# Side-chain and backbone recognition of an acyl-CoA thioester hydrolase

A protein surface that combines exposed backbone, hydrophobic patches and charged residues asks a binder to bury carbon without stranding polar groups. The acyl-CoA thioester hydrolase from Motilibacter poses this problem to a 71-residue minibinder. None of the binders discussed here has been made or assayed; structures and binding outcomes alike are computed.

Target sequence: MRWGDMDAYQHVNNVAYLGYLEEARIDLLFRLGAERGLAALRDGLVVARHEIDYLAPLVWHPRGIDVEVWVEKVGGSSFTVGYRVHDDGRTYARARSTLVSYDLAADRQRRLTADERAFFTSFTLDA

Starting binder: QLPPYALIWVVRIDLETGEATPNAVIVPRKAKPDNLRAFWRVEPDPEDPSREVQALYLEIDGKEELVLIIR

The binder's first strand pairs with the backbone of target I65, V67 and V69, while its third strand runs past target D66, E68 and H86. Each step mutates the current lead, initially the starting binder.

## D34→L

The interaction made by the D34→L variant is predicted to lose strength against the starting binder. Binder D34, in a loop, forms a salt bridge with target R94, whereas leucine finds no lasting partner. Losing the charge pair probably explains the decline, and aspartate stays.

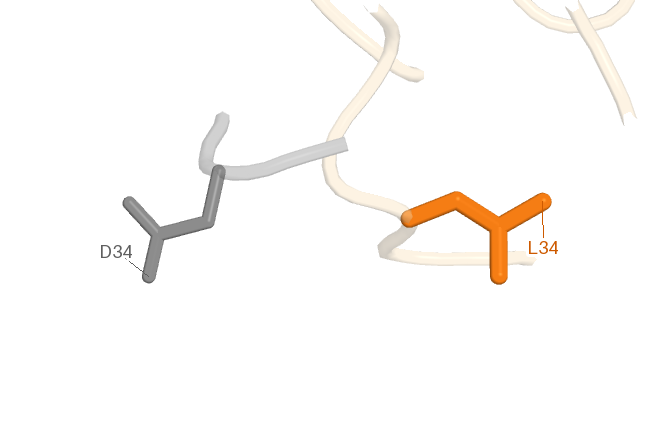
D34→L, with the old binder overlaid on the new pose and no target residue near enough to draw; close-ups show old side chains gray, new ones orange and target residues blue. These views use one predicted model apiece and draw its polar contacts as dashes; the description keeps to bonds found in a majority of the models.

## A38→P

If the binder is given A38→P, it is expected to bind far worse. The backbone of binder A38, in the third strand, hydrogen-bonds to target E68 and H86; proline merely rests against them. Its missing amide hydrogen and constrained ring plausibly disrupt this bonding, and alanine is retained.

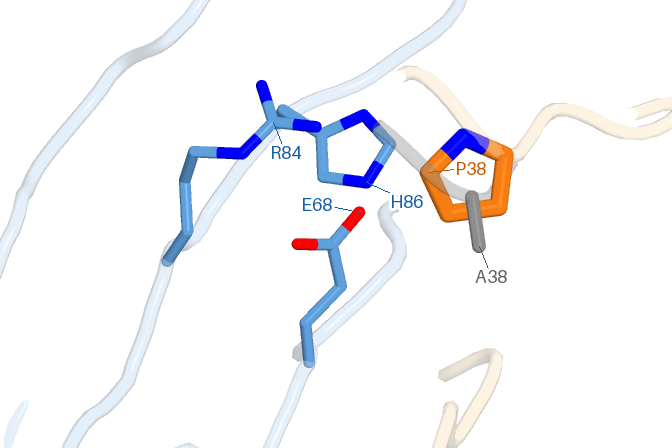
A38→P beside target E68, R84 and H86.

## P33→I

Predicted binding with P33→I improves. Both residues at this loop position lie against target W70 and L125 and make a backbone hydrogen bond to target R84. Elsewhere, binder I8 gains contact with target E68, and binder K32 stops packing against target A127. Isoleucine may fit the hydrophobic patch better or relax the loop. This variant becomes the current lead.

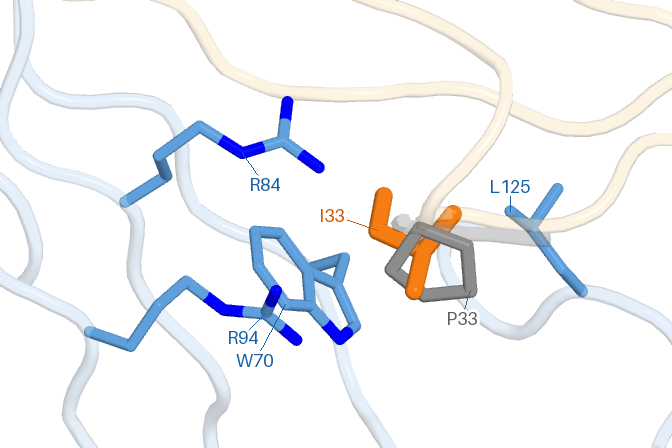
P33→I among target W70, R84, R94 and L125.

## V11→N/A31→I

When V11→N/A31→I is introduced into the current lead, modelled binding declines. Binder N11 keeps valine's first-strand contacts with target A24 and V67, loop position 31 remains peripheral, and binder K32 loses its hydrogen bond to target A127. A polar amide may be costly beside target A24, although neither mutation is isolated. Both are discarded.

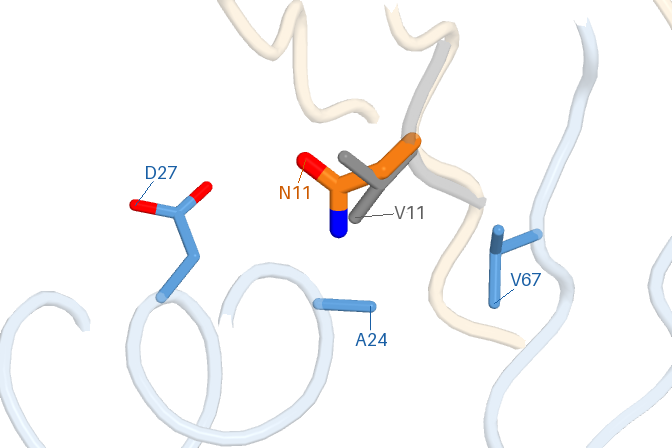
V11→N near target A24, D27 and V67.

## L7→H/A38→E

The computed interaction of the L7→H/A38→E variant loses much of its strength. In the current lead, binder L7 pairs with the backbone of target S122 and touches target F123, while binder A38 bonds to target E68 and H86. The variant cannot be placed reliably, so no new contacts explain the loss, and it is dropped.

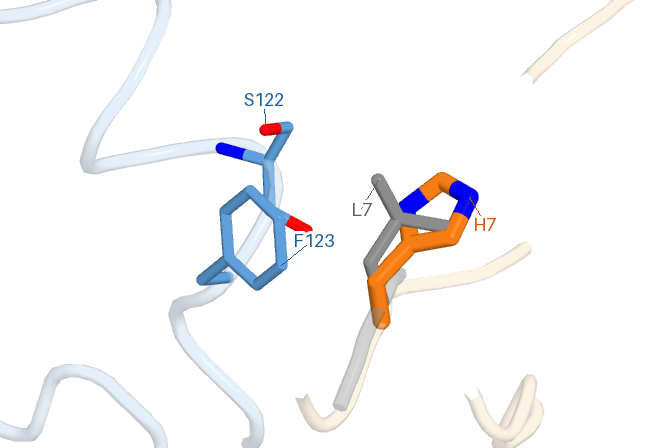
L7→H with target S122 and F123.

## G18→T/F39→H

Given G18→T/F39→H, the binder is predicted to bind far worse. Binder T18, in the second strand, reaches target Y20, where glycine only grazes target E23. In the third strand, binder H39 gives up phenylalanine's contact with target D88. Either that loss or the removal of glycine's flexibility could be responsible, and neither mutation is kept.

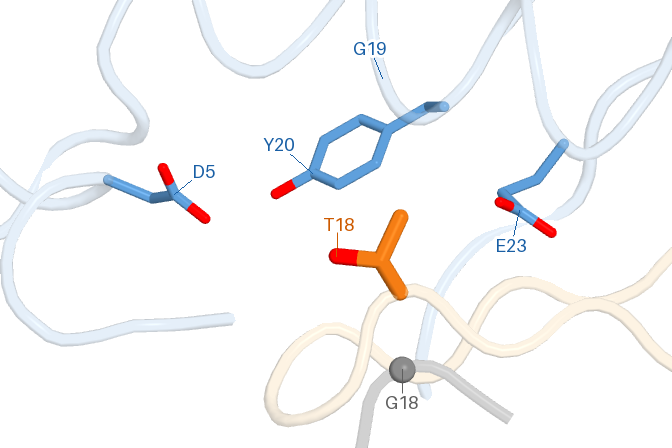
G18→T near target D5, G19, Y20 and E23.

## A20→L/W40→F

Modelled binding with A20→L/W40→F improves. Binder L20, in the second strand, settles against target E23, which alanine scarcely reaches, and binder F40 preserves tryptophan's backbone hydrogen bond and packing with target D66. Binder W9 now hydrogen-bonds to target D27, although binder R37 loses a salt bridge to target D88. Leucine's longer reach may help, but the credit cannot be divided. Both mutations enter the current lead.

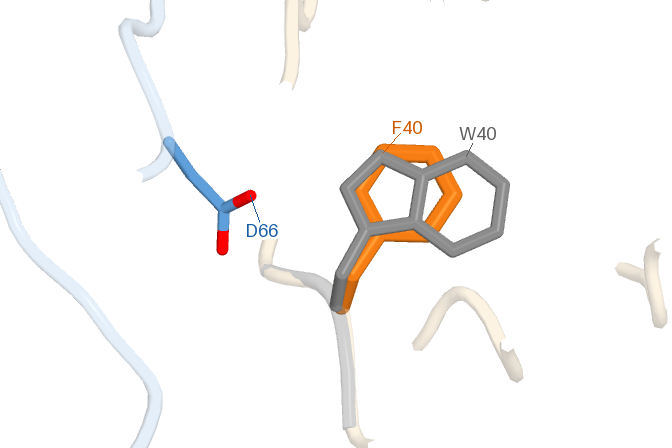
W40→F beside target D66.

## W9→Y

When W9→Y is introduced, predicted binding holds steady. Tyrosine keeps this first-strand position against target L28, L32, V69 and F123, retains the hydrogen bond to target D27 and adds one to target R31. Either aromatic ring, each carrying a polar group, appears to suit this hydrophobic patch with its charged rim. The current lead keeps tryptophan.

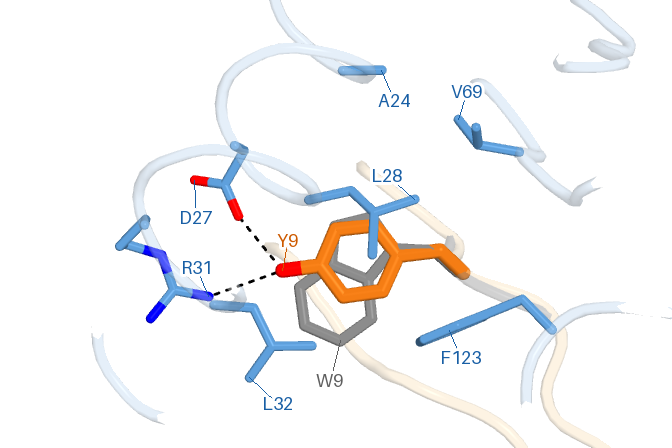
W9→Y among target D27, L28, R31, L32, V69 and F123.

## R12→N/R37→E

The interaction made by the R12→N/R37→E variant weakens greatly in the prediction. Binder N12 trades arginine's salt bridge with target D66 for a hydrogen bond and still bonds to nearby backbone. Binder E37 loses all of arginine's contacts with target H86, D87 and D88. Removing positive charge beside these acidic residues is a plausible cause, and the pair is rejected.

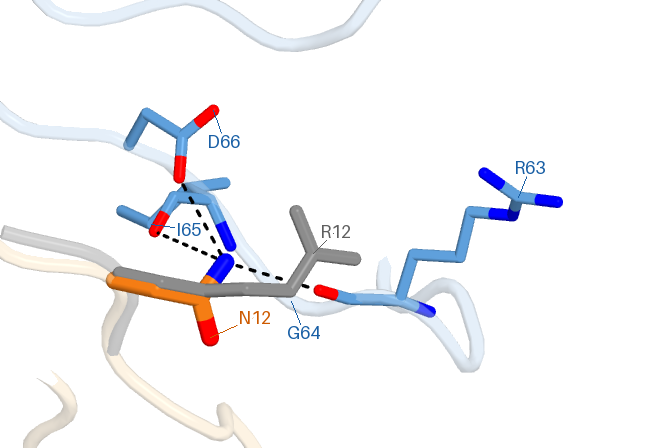
R12→N beside target R63, G64, I65 and D66.

## R29→H

If the binder is given R29→H, it is expected to bind worse. From its loop, binder R29 hydrogen-bonds to the backbone of target T121, T124 and D126 and lies along target L125. Histidine sustains none of this, probably because it is shorter and offers fewer donors. Arginine stays.

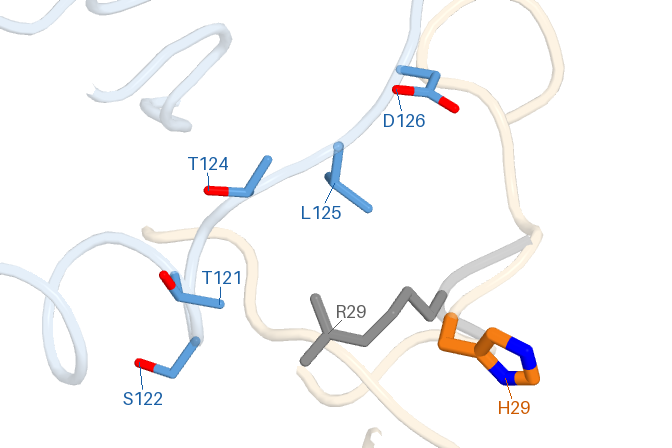
R29→H near target T121, S122, T124, L125 and D126.

## E64→R

Computed binding with E64→R holds. Binder E64, in the fifth strand, sits near the like charge of target D88, whereas arginine only brushes that residue. Relieving the apparent repulsion brings no clear benefit, perhaps because solvent screens it, and the current lead is unchanged.

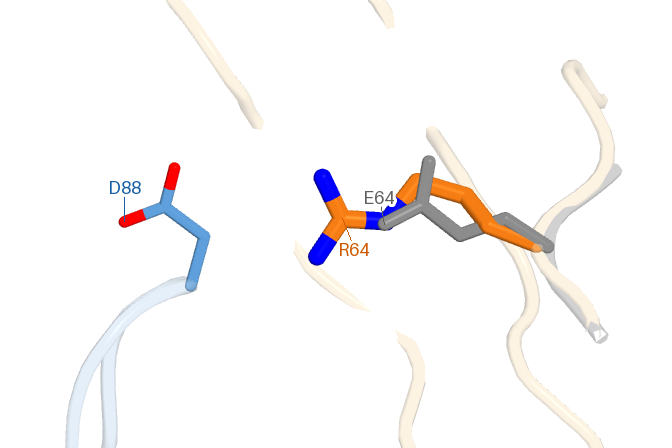
E64→R near target D88.

## K30→S

When K30→S enters the current lead, predicted binding stays level. Lysine and serine both make only glancing contact with target D126, suggesting that this loop side chain contributes little. The mutation is not carried forward.

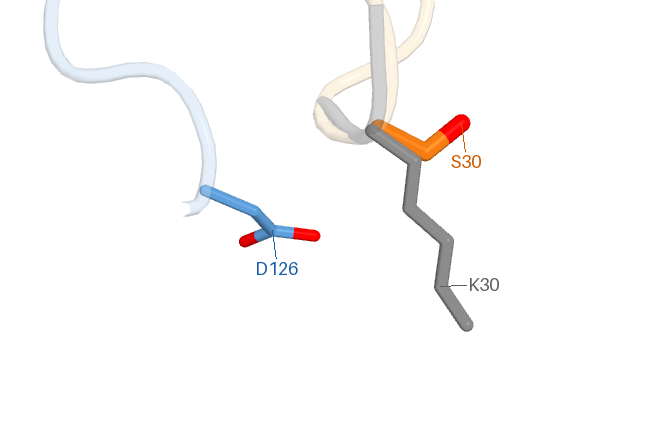
K30→S near target D126.

## A6→L/P28→I

The modelled interaction of the A6→L/P28→I variant is far weaker than that of the current lead. Binder position 6, in the first strand, stays marginal, and second-strand position 28 loses its faint contact with target L125. Elsewhere, binder L7 loses its backbone bond to target S122, and binder W9 leaves target L32. Added bulk or the loss of proline may shift the first strand. Both mutations are set aside.

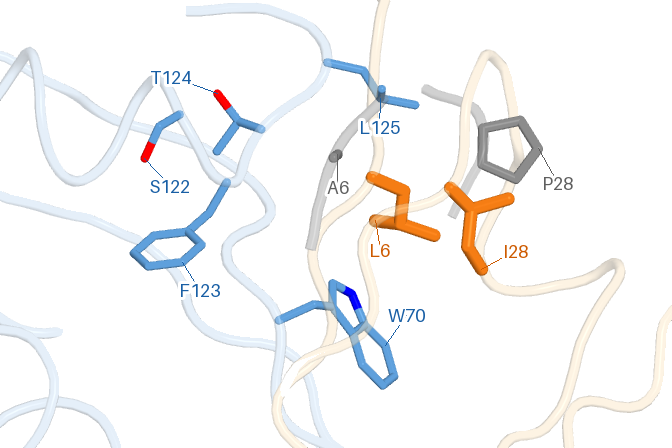
A6→L/P28→I near target W70, S122, F123, T124 and L125.

## R37→L/A38→K

Given R37→L/A38→K, the binder is expected to bind far worse. Binder R37 and A38 together engage target E68, H86, D87 and D88, but neither replacement holds a stable contact. This stretch of the third strand seems to disengage, with each mutation's share unresolved, and the current lead stands.

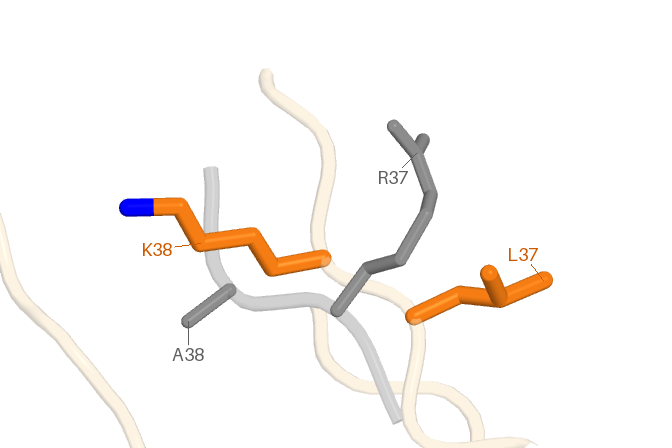
R37→L/A38→K, with the old binder overlaid on the new pose and no target residue within drawing range.

## L36→M

Predicted binding with L36→M holds. This third-strand position hydrogen-bonds to target R84 through its backbone, which methionine supplies equally well. That probably explains the tolerance, and leucine remains.

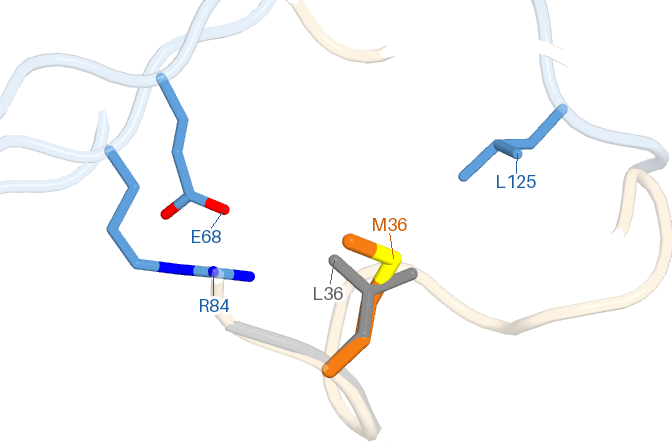
L36→M near target E68, R84 and L125.

## L7→V

When L7→V is introduced, computed binding holds steady. Valine preserves both the backbone pairing with target S122 and the packing against target F123, so a smaller aliphatic side chain appears sufficient. The current lead keeps leucine.

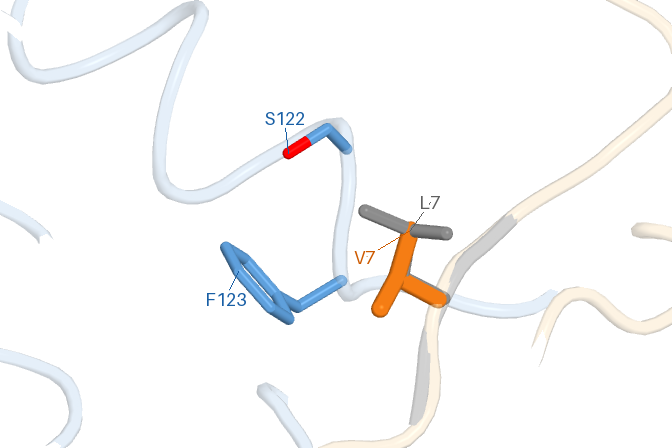
L7→V beside target S122 and F123.

## The design carrying A20→L/P33→I/W40→F

The best design overall carries A20→L/P33→I/W40→F. It is predicted to bind far better than the starting binder, through a confidently modelled interface.

Final binder: QLPPYALIWVVRIDLETGELTPNAVIVPRKAKIDNLRAFFRVEPDPEDPSREVQALYLEIDGKEELVLIIR

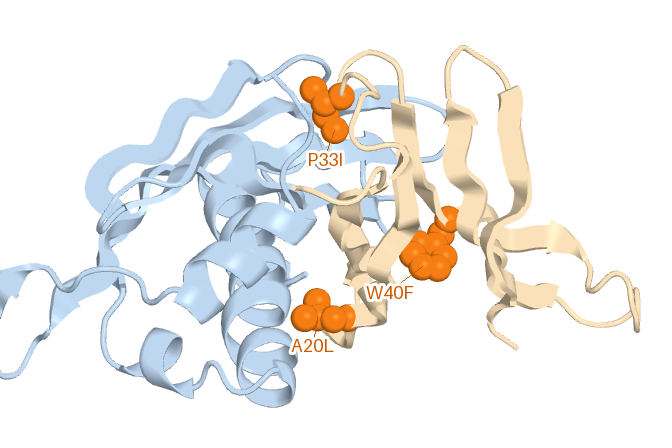
The final complex, with the target pale blue, the binder pale orange and side chains that differ from the start as orange spheres.

## What this target asks of a binder

The predictions favor a first strand that pairs with the target backbone through binder positions 7, 9, 11 and 13 while presenting hydrophobic side chains: leucine or valine at 7, tryptophan or tyrosine at 9, and the original valine and isoleucine at 11 and 13. They also favor binder I33 against target W70 and L125, and binder L20 and F40 as a pair.

Around this packing, the preferred polar residues are binder R29 for the target's C-terminal backbone and binder D34 for target R94. Paired mutations suggest, less directly, keeping binder R12 and R37 opposite target D66 and D88. Binder position 38 fares best as alanine, with its backbone free to bond.

The predictions disfavor proline at binder position 38, removal of these charged anchors, and combinations that disturb the contacts of the first or third strand. The substitutions tried at binder positions 30, 36 and 64 are tolerated but offer no predicted gain.